Student: The surface this nanobody covers on YjbR, a protein from Actinomycetes, is made of strands and loops, with hydrophobic side chains among charged ones.

The target is: MPGGVGPSVDRVFWSVGRRVLAMYPGDEEGRMLRSPGLTTSGRFYAFATATDLVVKLPSVRVHELVHSGRGLSCAPRPGRPMKEWVRIPSPEEESCLSYLLEARTFVSAVAGNRRG

The starting binder is: QVQLQESGGGLVQAGGSLRLSCAASGYTSDILGMAWYRQAPGKEREFVAAIPLGVPPDYADSVKGRFTISRDNAKNTVYLQMNSLKPEDTAVYYCAATSDGYTSGDLYWGQGTQVTVSS

In silico complex, binder last:
Amino acid sequence: MPGGVGPSVDRVFWSVGRRVLAMYPGDEEGRMLRSPGLTTSGRFYAFATATDLVVKLPSVRVHELVHSGRGLSCAPRPGRPMKEWVRIPSPEEESCLSYLLEARTFVSAVAGNRRG
Amino acid sequence: QVQLQESGGGLVQAGGSLRLSCAASGYTSDILGMAWYRQAPGKEREFVAAIPLGVPPDYADSVKGRFTISRDNAKNTVYLQMNSLKPEDTAVYYCAATSDGYTSGDLYWGQGTQVTVSS
């Protein structure tokens, strides 16, 4: 991108996140340590750093995104990636919204299937 | 229902090193991130280092280059290697964690371990 310095991911996340909260008034903002995040029914489905949107998605979807190069694995230790979390570097607003809604749908469905 | 227990604190001379450990127990399978905070007498608790899920560690400016956070998910343990210690690092060090099923904004906290750096 010639001369391009886009807004940090956490700023894009704030902008887009307010739209998601308006769609789903029962969802809440939260903090994943120092990162802003979103929850539904008390469970995180997304958070953002300055460089990455981090979202919880089905393992097949995570694999697809990592394999295609659109996402990066979330590995707290090398060789041990989280199966249902993926990092999306520098998403544009449209991508950010799409990933947030996809993640929210996944986590909402999983929460509905678990007791409590 | 995560319990955190710190260890490895003590008295050390300036320029020395310590390694803190924090062992997690209880419902640990969903721990998403762990961090270290510290509180010196008469000051607010302040951030030291974090190792969130799947991203590079984050550090307070005051400790960059001297402290290293690491995590062993198989043992549910986070470590803080503290090198080149200064008297200003004297504080109670607290381990903190958040988990997948935890309500936003809440952290699990340990009891703390004292680090004292003498000049």

Numbering each chain sequentially, what touches what?

Tutor: The binder's Leu32 in CDR1, Leu53 in CDR2 and Thr98 in CDR3 together cover target Met32, Leu33, Met82 and Trp85. Binder Asp58 and Asp100 form salt bridges with target Arg34 and Lys56, respectively. All structures here are computed, and outcomes are judged from their interfaces rather than measured.

Student: The first candidate is Pro52Ile + Thr98Ile. Binder Pro52 grazes target Leu33, while Thr98 rests on target Met32 and Leu33. What happens?

Tutor: It comes out ahead in the prediction and becomes the baseline, the design to beat. Both isoleucines contact target Met32 and Leu33, with Ile52 also reaching target Phe47 and Ile98 target Phe44. Binder Tyr59 gains a backbone hydrogen bond to target Arg34. Fuller hydrophobic packing probably helps, though neither replacement can be credited alone.

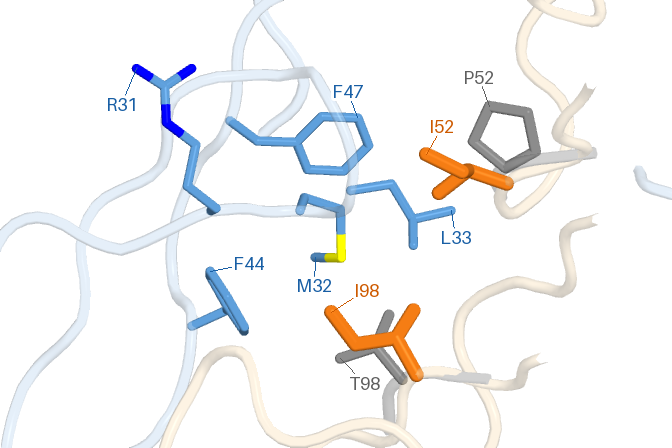
Pro52Ile + Thr98Ile near target Met32, Leu33, Phe44 and Phe47, with old side chains gray, new ones orange and target residues blue. Throughout, dashed lines are the polar contacts of just the one model drawn; the text follows the consensus of the predictions, so the two can differ.

Student: What about Tyr102Thr in CDR3? The tyrosine only brushes target Gly42 and Arg43.

Tutor: The prediction puts it about level, so the baseline stays. Threonine just skims target Gly42, and the aromatic ring seems to contribute little.

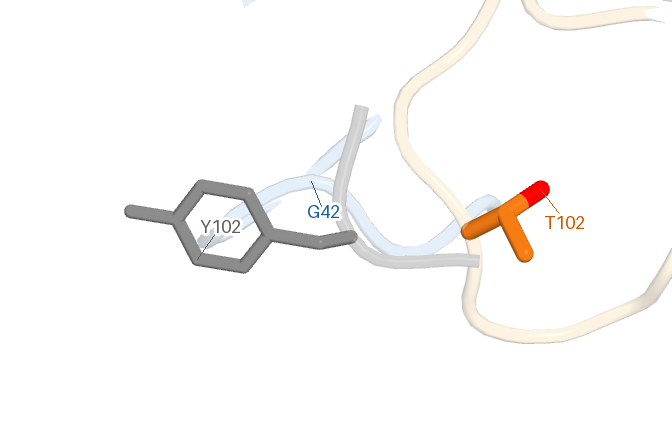
Tyr102Thr beside target Gly42.

Student: And Asp58Tyr, at the CDR2 residue paired with target Arg34?

Tutor: That comes out far behind, and the prediction cannot place the binder reliably. There are no new contacts to interpret, but neutral tyrosine cannot form the salt bridge, which is probably an anchor.

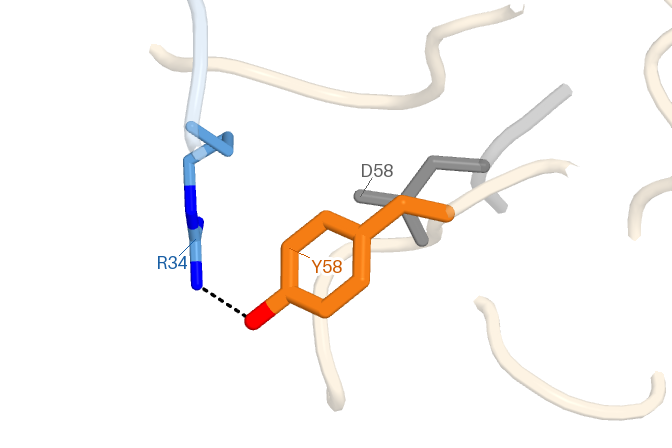
Asp58Tyr with target Arg34.

Student: Val55 in CDR2 lies against target Arg87. How does Val55Leu fare?

Tutor: It comes out ahead and is carried forward. Leucine keeps that contact and adds target Phe47, so its extra length plausibly extends the hydrophobic packing.

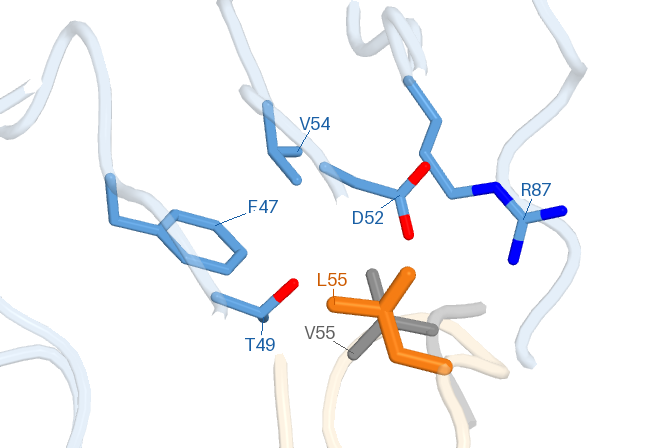
Val55Leu among target Phe47, Thr49, Val54 and Arg87.

Student: Next is Ile98Ala + Tyr102Ser + Thr103Glu + Ser104Arg, all in CDR3. In the baseline, Ile98 contacts target Met32 and Tyr102 target Arg43. Thr103 grazes target Gly42, while Ser104 touches target Thr39 and Gly42, hydrogen bonding to the latter backbone to backbone.

Tutor: The prediction places this ahead, making it the new baseline. Arg104 keeps the backbone bond and adds a salt bridge to target Glu28. Ala98 sits on target Leu33, while Ser102 and Glu103 hardly engage. Binder Leu53 moves from target Met82 and Trp85 to Val54, and Leu55 trades target Phe47 for Thr49. The new charge pair may explain the gain, but the replacements arrive together.

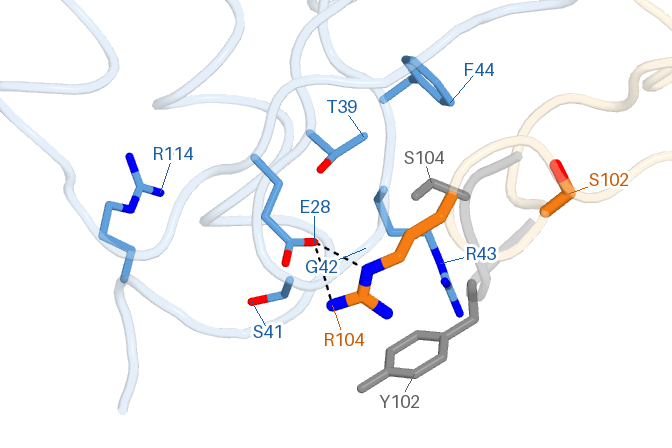
Ser104Arg and Tyr102Ser near target Glu28, Thr39, Gly42 and Arg43.

Student: What if Ala98Ile restores the isoleucine, where alanine now meets target Leu33?

Tutor: It comes out roughly even, and alanine stays. Isoleucine adds target Met32, while other binder contacts are both gained and lost. This position apparently accepts either size.

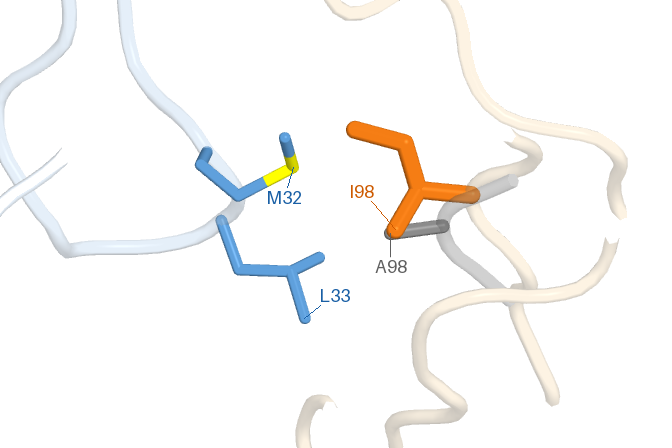
Ala98Ile with target Met32 and Leu33.

Student: How about Leu53Trp + Ser102Gln? Leu53 nestles against target Phe47, Val54 and Cys74, and Ser102 skims target Gly42 and Arg43.

Tutor: This candidate falls far behind in the prediction. Tryptophan only grazes target Cys74 and Met82, while glutamine remains as peripheral as serine. The large ring probably fits poorly in leucine's place, though its effect is not isolated.

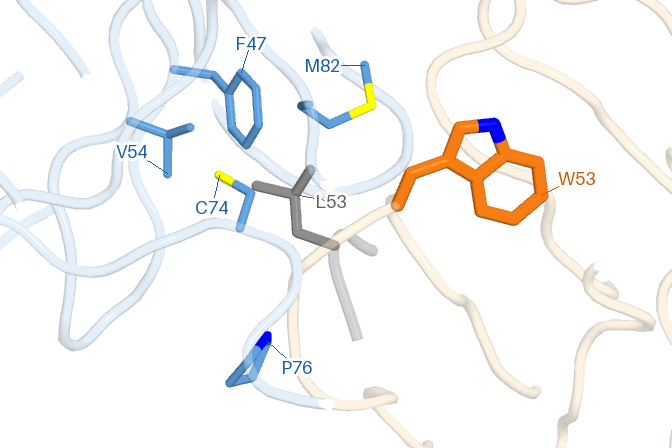
Leu53Trp among target Phe47, Val54, Cys74 and Met82.

Student: Consider Ser102Gly + Leu107Pro. Ser102 has those same light contacts, and Leu107 in CDR3 leans on target Leu33.

Tutor: The pair comes out behind. Proline scarcely reaches target Leu33, glycine just brushes target Gly42, and binder Gly101 loses its backbone hydrogen bond to target Arg43. Both replacements alter backbone flexibility, so either could unsettle the loop.

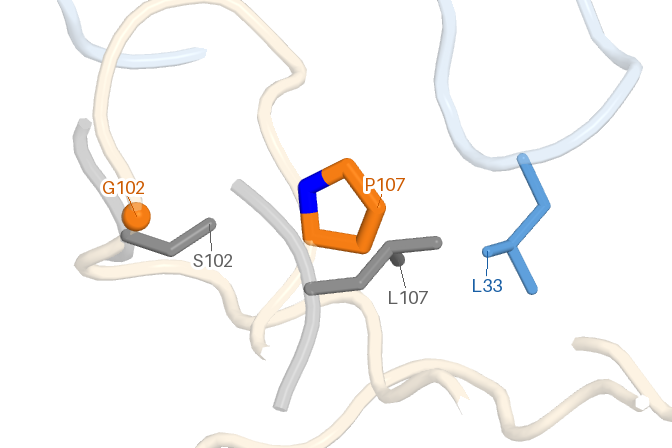
Ser102Gly + Leu107Pro with target Leu33.

Student: What of Leu32Thr + Ile52Thr + Asp100Asn + Glu103Gln? Leu32 covers target Met32, Met82 and Trp85, and Ile52 target Met32 and Phe47. Asp100 pairs with target Lys56 and hydrogen bonds to Trp85, while Glu103 grazes target Gly42 and Arg43.

Tutor: It lands far behind in the prediction. Thr32 loses target Met82, and Thr52 loses target Met32. Asn100 gives up its former partners for hydrogen bonds to target Arg43 and Phe44, and Gln103 stays marginal. Thinner packing and the missing salt bridge are both plausible causes.

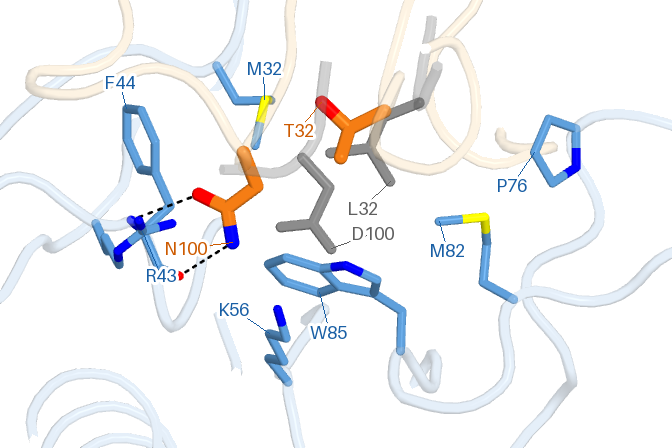
Asp100Asn and Leu32Thr near target Met32, Phe44, Lys56, Met82 and Trp85.

Student: Then there is Leu55Val + Ser102Gln + Arg104Ser + Leu107Phe. On the target, Leu55 touches Thr49, Ser102 skims Gly42 and Arg43, Arg104 holds Glu28 and Gly42, and Leu107 meets Leu33.

Tutor: That comes out behind, with the binder sitting differently. Ser104 hydrogen bonds to target Glu28 and Glu29 but offers no salt bridge. Val55 and Phe107 find extra neighbors, yet binder Leu32 leaves target Met82 and Trp85. The losses may outweigh the gains, with no single replacement clearly responsible.

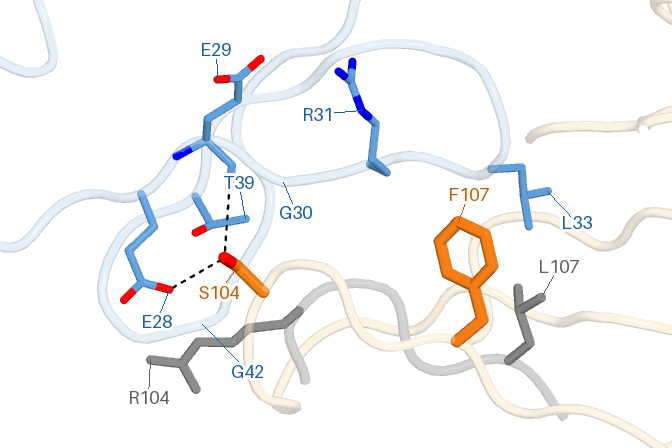
Arg104Ser and Leu107Phe near target Glu28, Glu29, Arg31, Leu33 and Gly42.

Student: And Asp30Glu + Leu107Lys? Asp30 in CDR1 lightly touches target Met82, and Leu107 lies on target Leu33.

Tutor: The prediction has it behind the baseline. Glu30 finds no lasting partner, Lys107 only brushes target Arg31 and Leu33, and binder Arg104 loses its hold on target Gly42. Lysine probably suits a spot between a leucine and an arginine poorly, although Glu30 may also contribute.

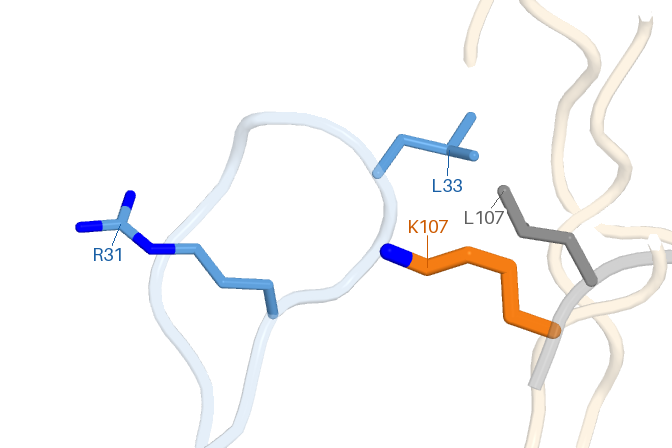
Leu107Lys beside target Arg31 and Leu33.

Student: Gly54 in CDR2 sits just within reach of target Ala75 and Pro76. What does Gly54Phe do?

Tutor: It comes out far behind. The ring lies along the target loop from Ala75 to Pro78, while binder Leu53 loses target Val54. The added contacts do not explain the drop; perhaps the bulk displaces CDR2, or the loop needs glycine's backbone freedom.

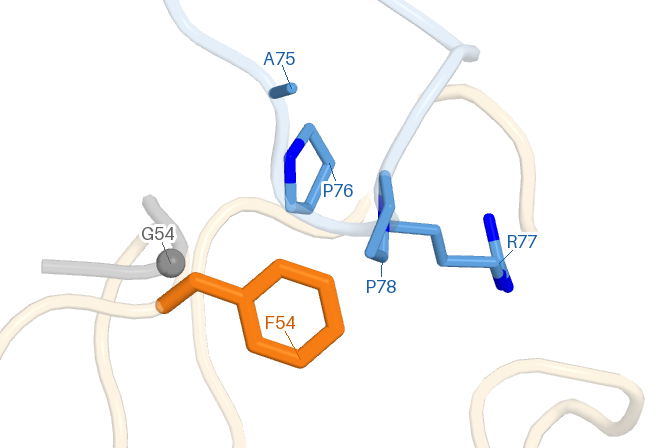
Gly54Phe with target Ala75, Pro76, Arg77 and Pro78.

Student: How does Gly105Glu compare? This CDR3 glycine grazes target Arg31 and Phe44.

Tutor: The prediction leaves it far behind the baseline. Glutamate makes no stable contact, and binder Arg104 stops resting against target Gly42. A charged side chain may be hard to accommodate here, but the contacts hardly account for so large a loss.

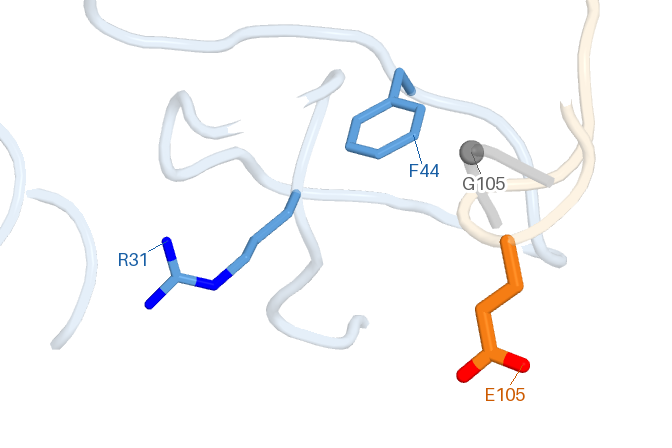
Gly105Glu near target Arg31 and Phe44.

Student: What about Arg104Tyr? The arginine has a salt bridge to target Glu28 and a backbone bond with Gly42.

Tutor: Tyrosine comes out behind. It preserves the contacts with target Gly42 but loses the salt bridge, which suggests that the positive charge itself is useful.

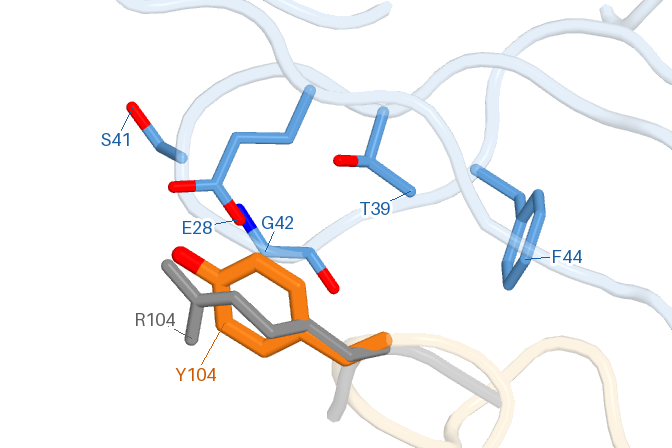
Arg104Tyr among target Glu28, Thr39, Gly42 and Phe44.

Student: And Ser102Gly alone, where serine skims target Gly42 and Arg43?

Tutor: It trails the baseline in the prediction. Glycine still brushes target Gly42, but binder Gly101 again loses its bond to target Arg43. Since tyrosine and threonine are about interchangeable here, the likely problem is a looser backbone.

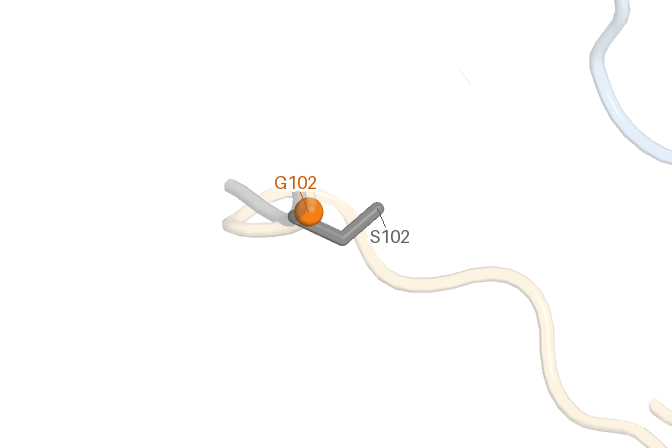
Ser102Gly, with no target residue near enough to be drawn.

Student: What happens with Leu53Phe, given leucine's contacts with target Phe47, Val54 and Cys74?

Tutor: This one comes out behind. Phenylalanine leaves those partners for target Pro76, and binder Leu55 loses target Thr49. Together with the tryptophan candidate, it suggests that the site suits leucine's shape better than an aromatic ring.

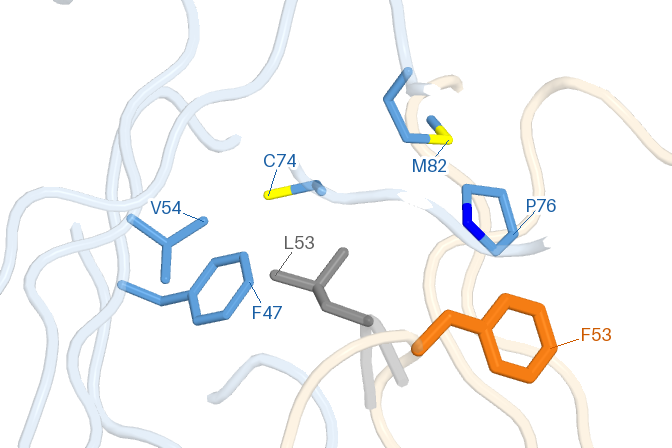
Leu53Phe among target Phe47, Val54, Cys74 and Pro76.

Student: And Gly54Ile, at the glycine bordering target Ala75 and Pro76?

Tutor: The prediction puts it behind. Isoleucine rests on target Ala75, and binder Leu53 picks up target Pro76. As with phenylalanine here, added contact brings no benefit, consistent with a need for glycine's small size or flexibility.

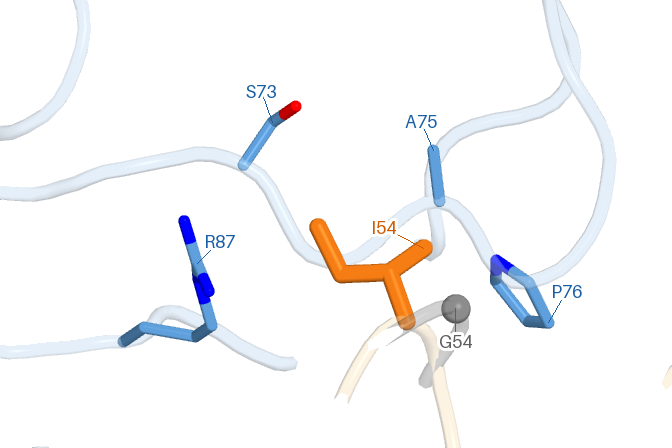
Gly54Ile near target Ser73, Ala75, Pro76 and Arg87.

Student: Which design is best overall?

Tutor: It is the baseline carrying Pro52Ile + Val55Leu + Thr98Ala + Tyr102Ser + Thr103Glu + Ser104Arg. It comes out far ahead of the start in the prediction, with moderate confidence in its modelled interface.

Its sequence is: QVQLQESGGGLVQAGGSLRLSCAASGYTSDILGMAWYRQAPGKEREFVAAIILGLPPDYADSVKGRFTISRDNAKNTVYLQMNSLKPEDTAVYYCAAASDGSERGDLYWGQGTQVTVSS

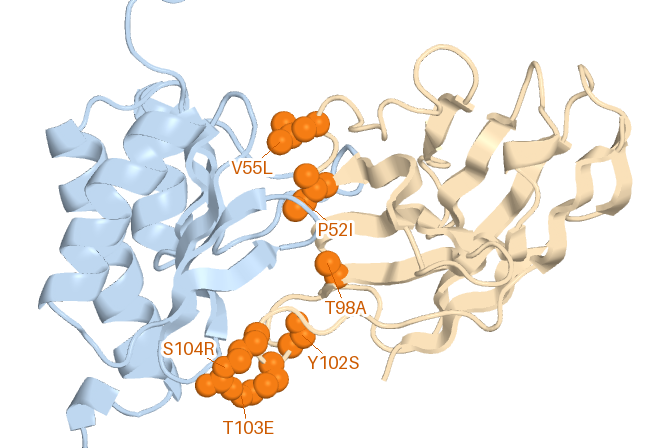
The whole final complex, with the target pale blue, the binder pale orange and side chains that differ from the start as orange spheres.

Student: So what does this target want from a binder?

Tutor: The predictions favor hydrophobic packing supported by matched charges. Binder Leu32, Ile52, Leu53, Leu55 and Leu107 supply aliphatic side chains for the target surface around Met32, Leu33, Phe47 and Trp85, and position 98 takes alanine or isoleucine. Binder Asp58 and Arg104 suit target Arg34 and Glu28. Asp100 appears to suit target Lys56, though its role, like those of Leu32, Ile52 and Leu107, is inferred from combined replacements.

They also favor keeping glycine at binder positions 54 and 105, while position 102 tolerates some variety but does worse with glycine. The things to avoid are aromatic rings at binder position 53, polar residues in place of the aliphatic ones, and any replacement that gives up a salt bridge.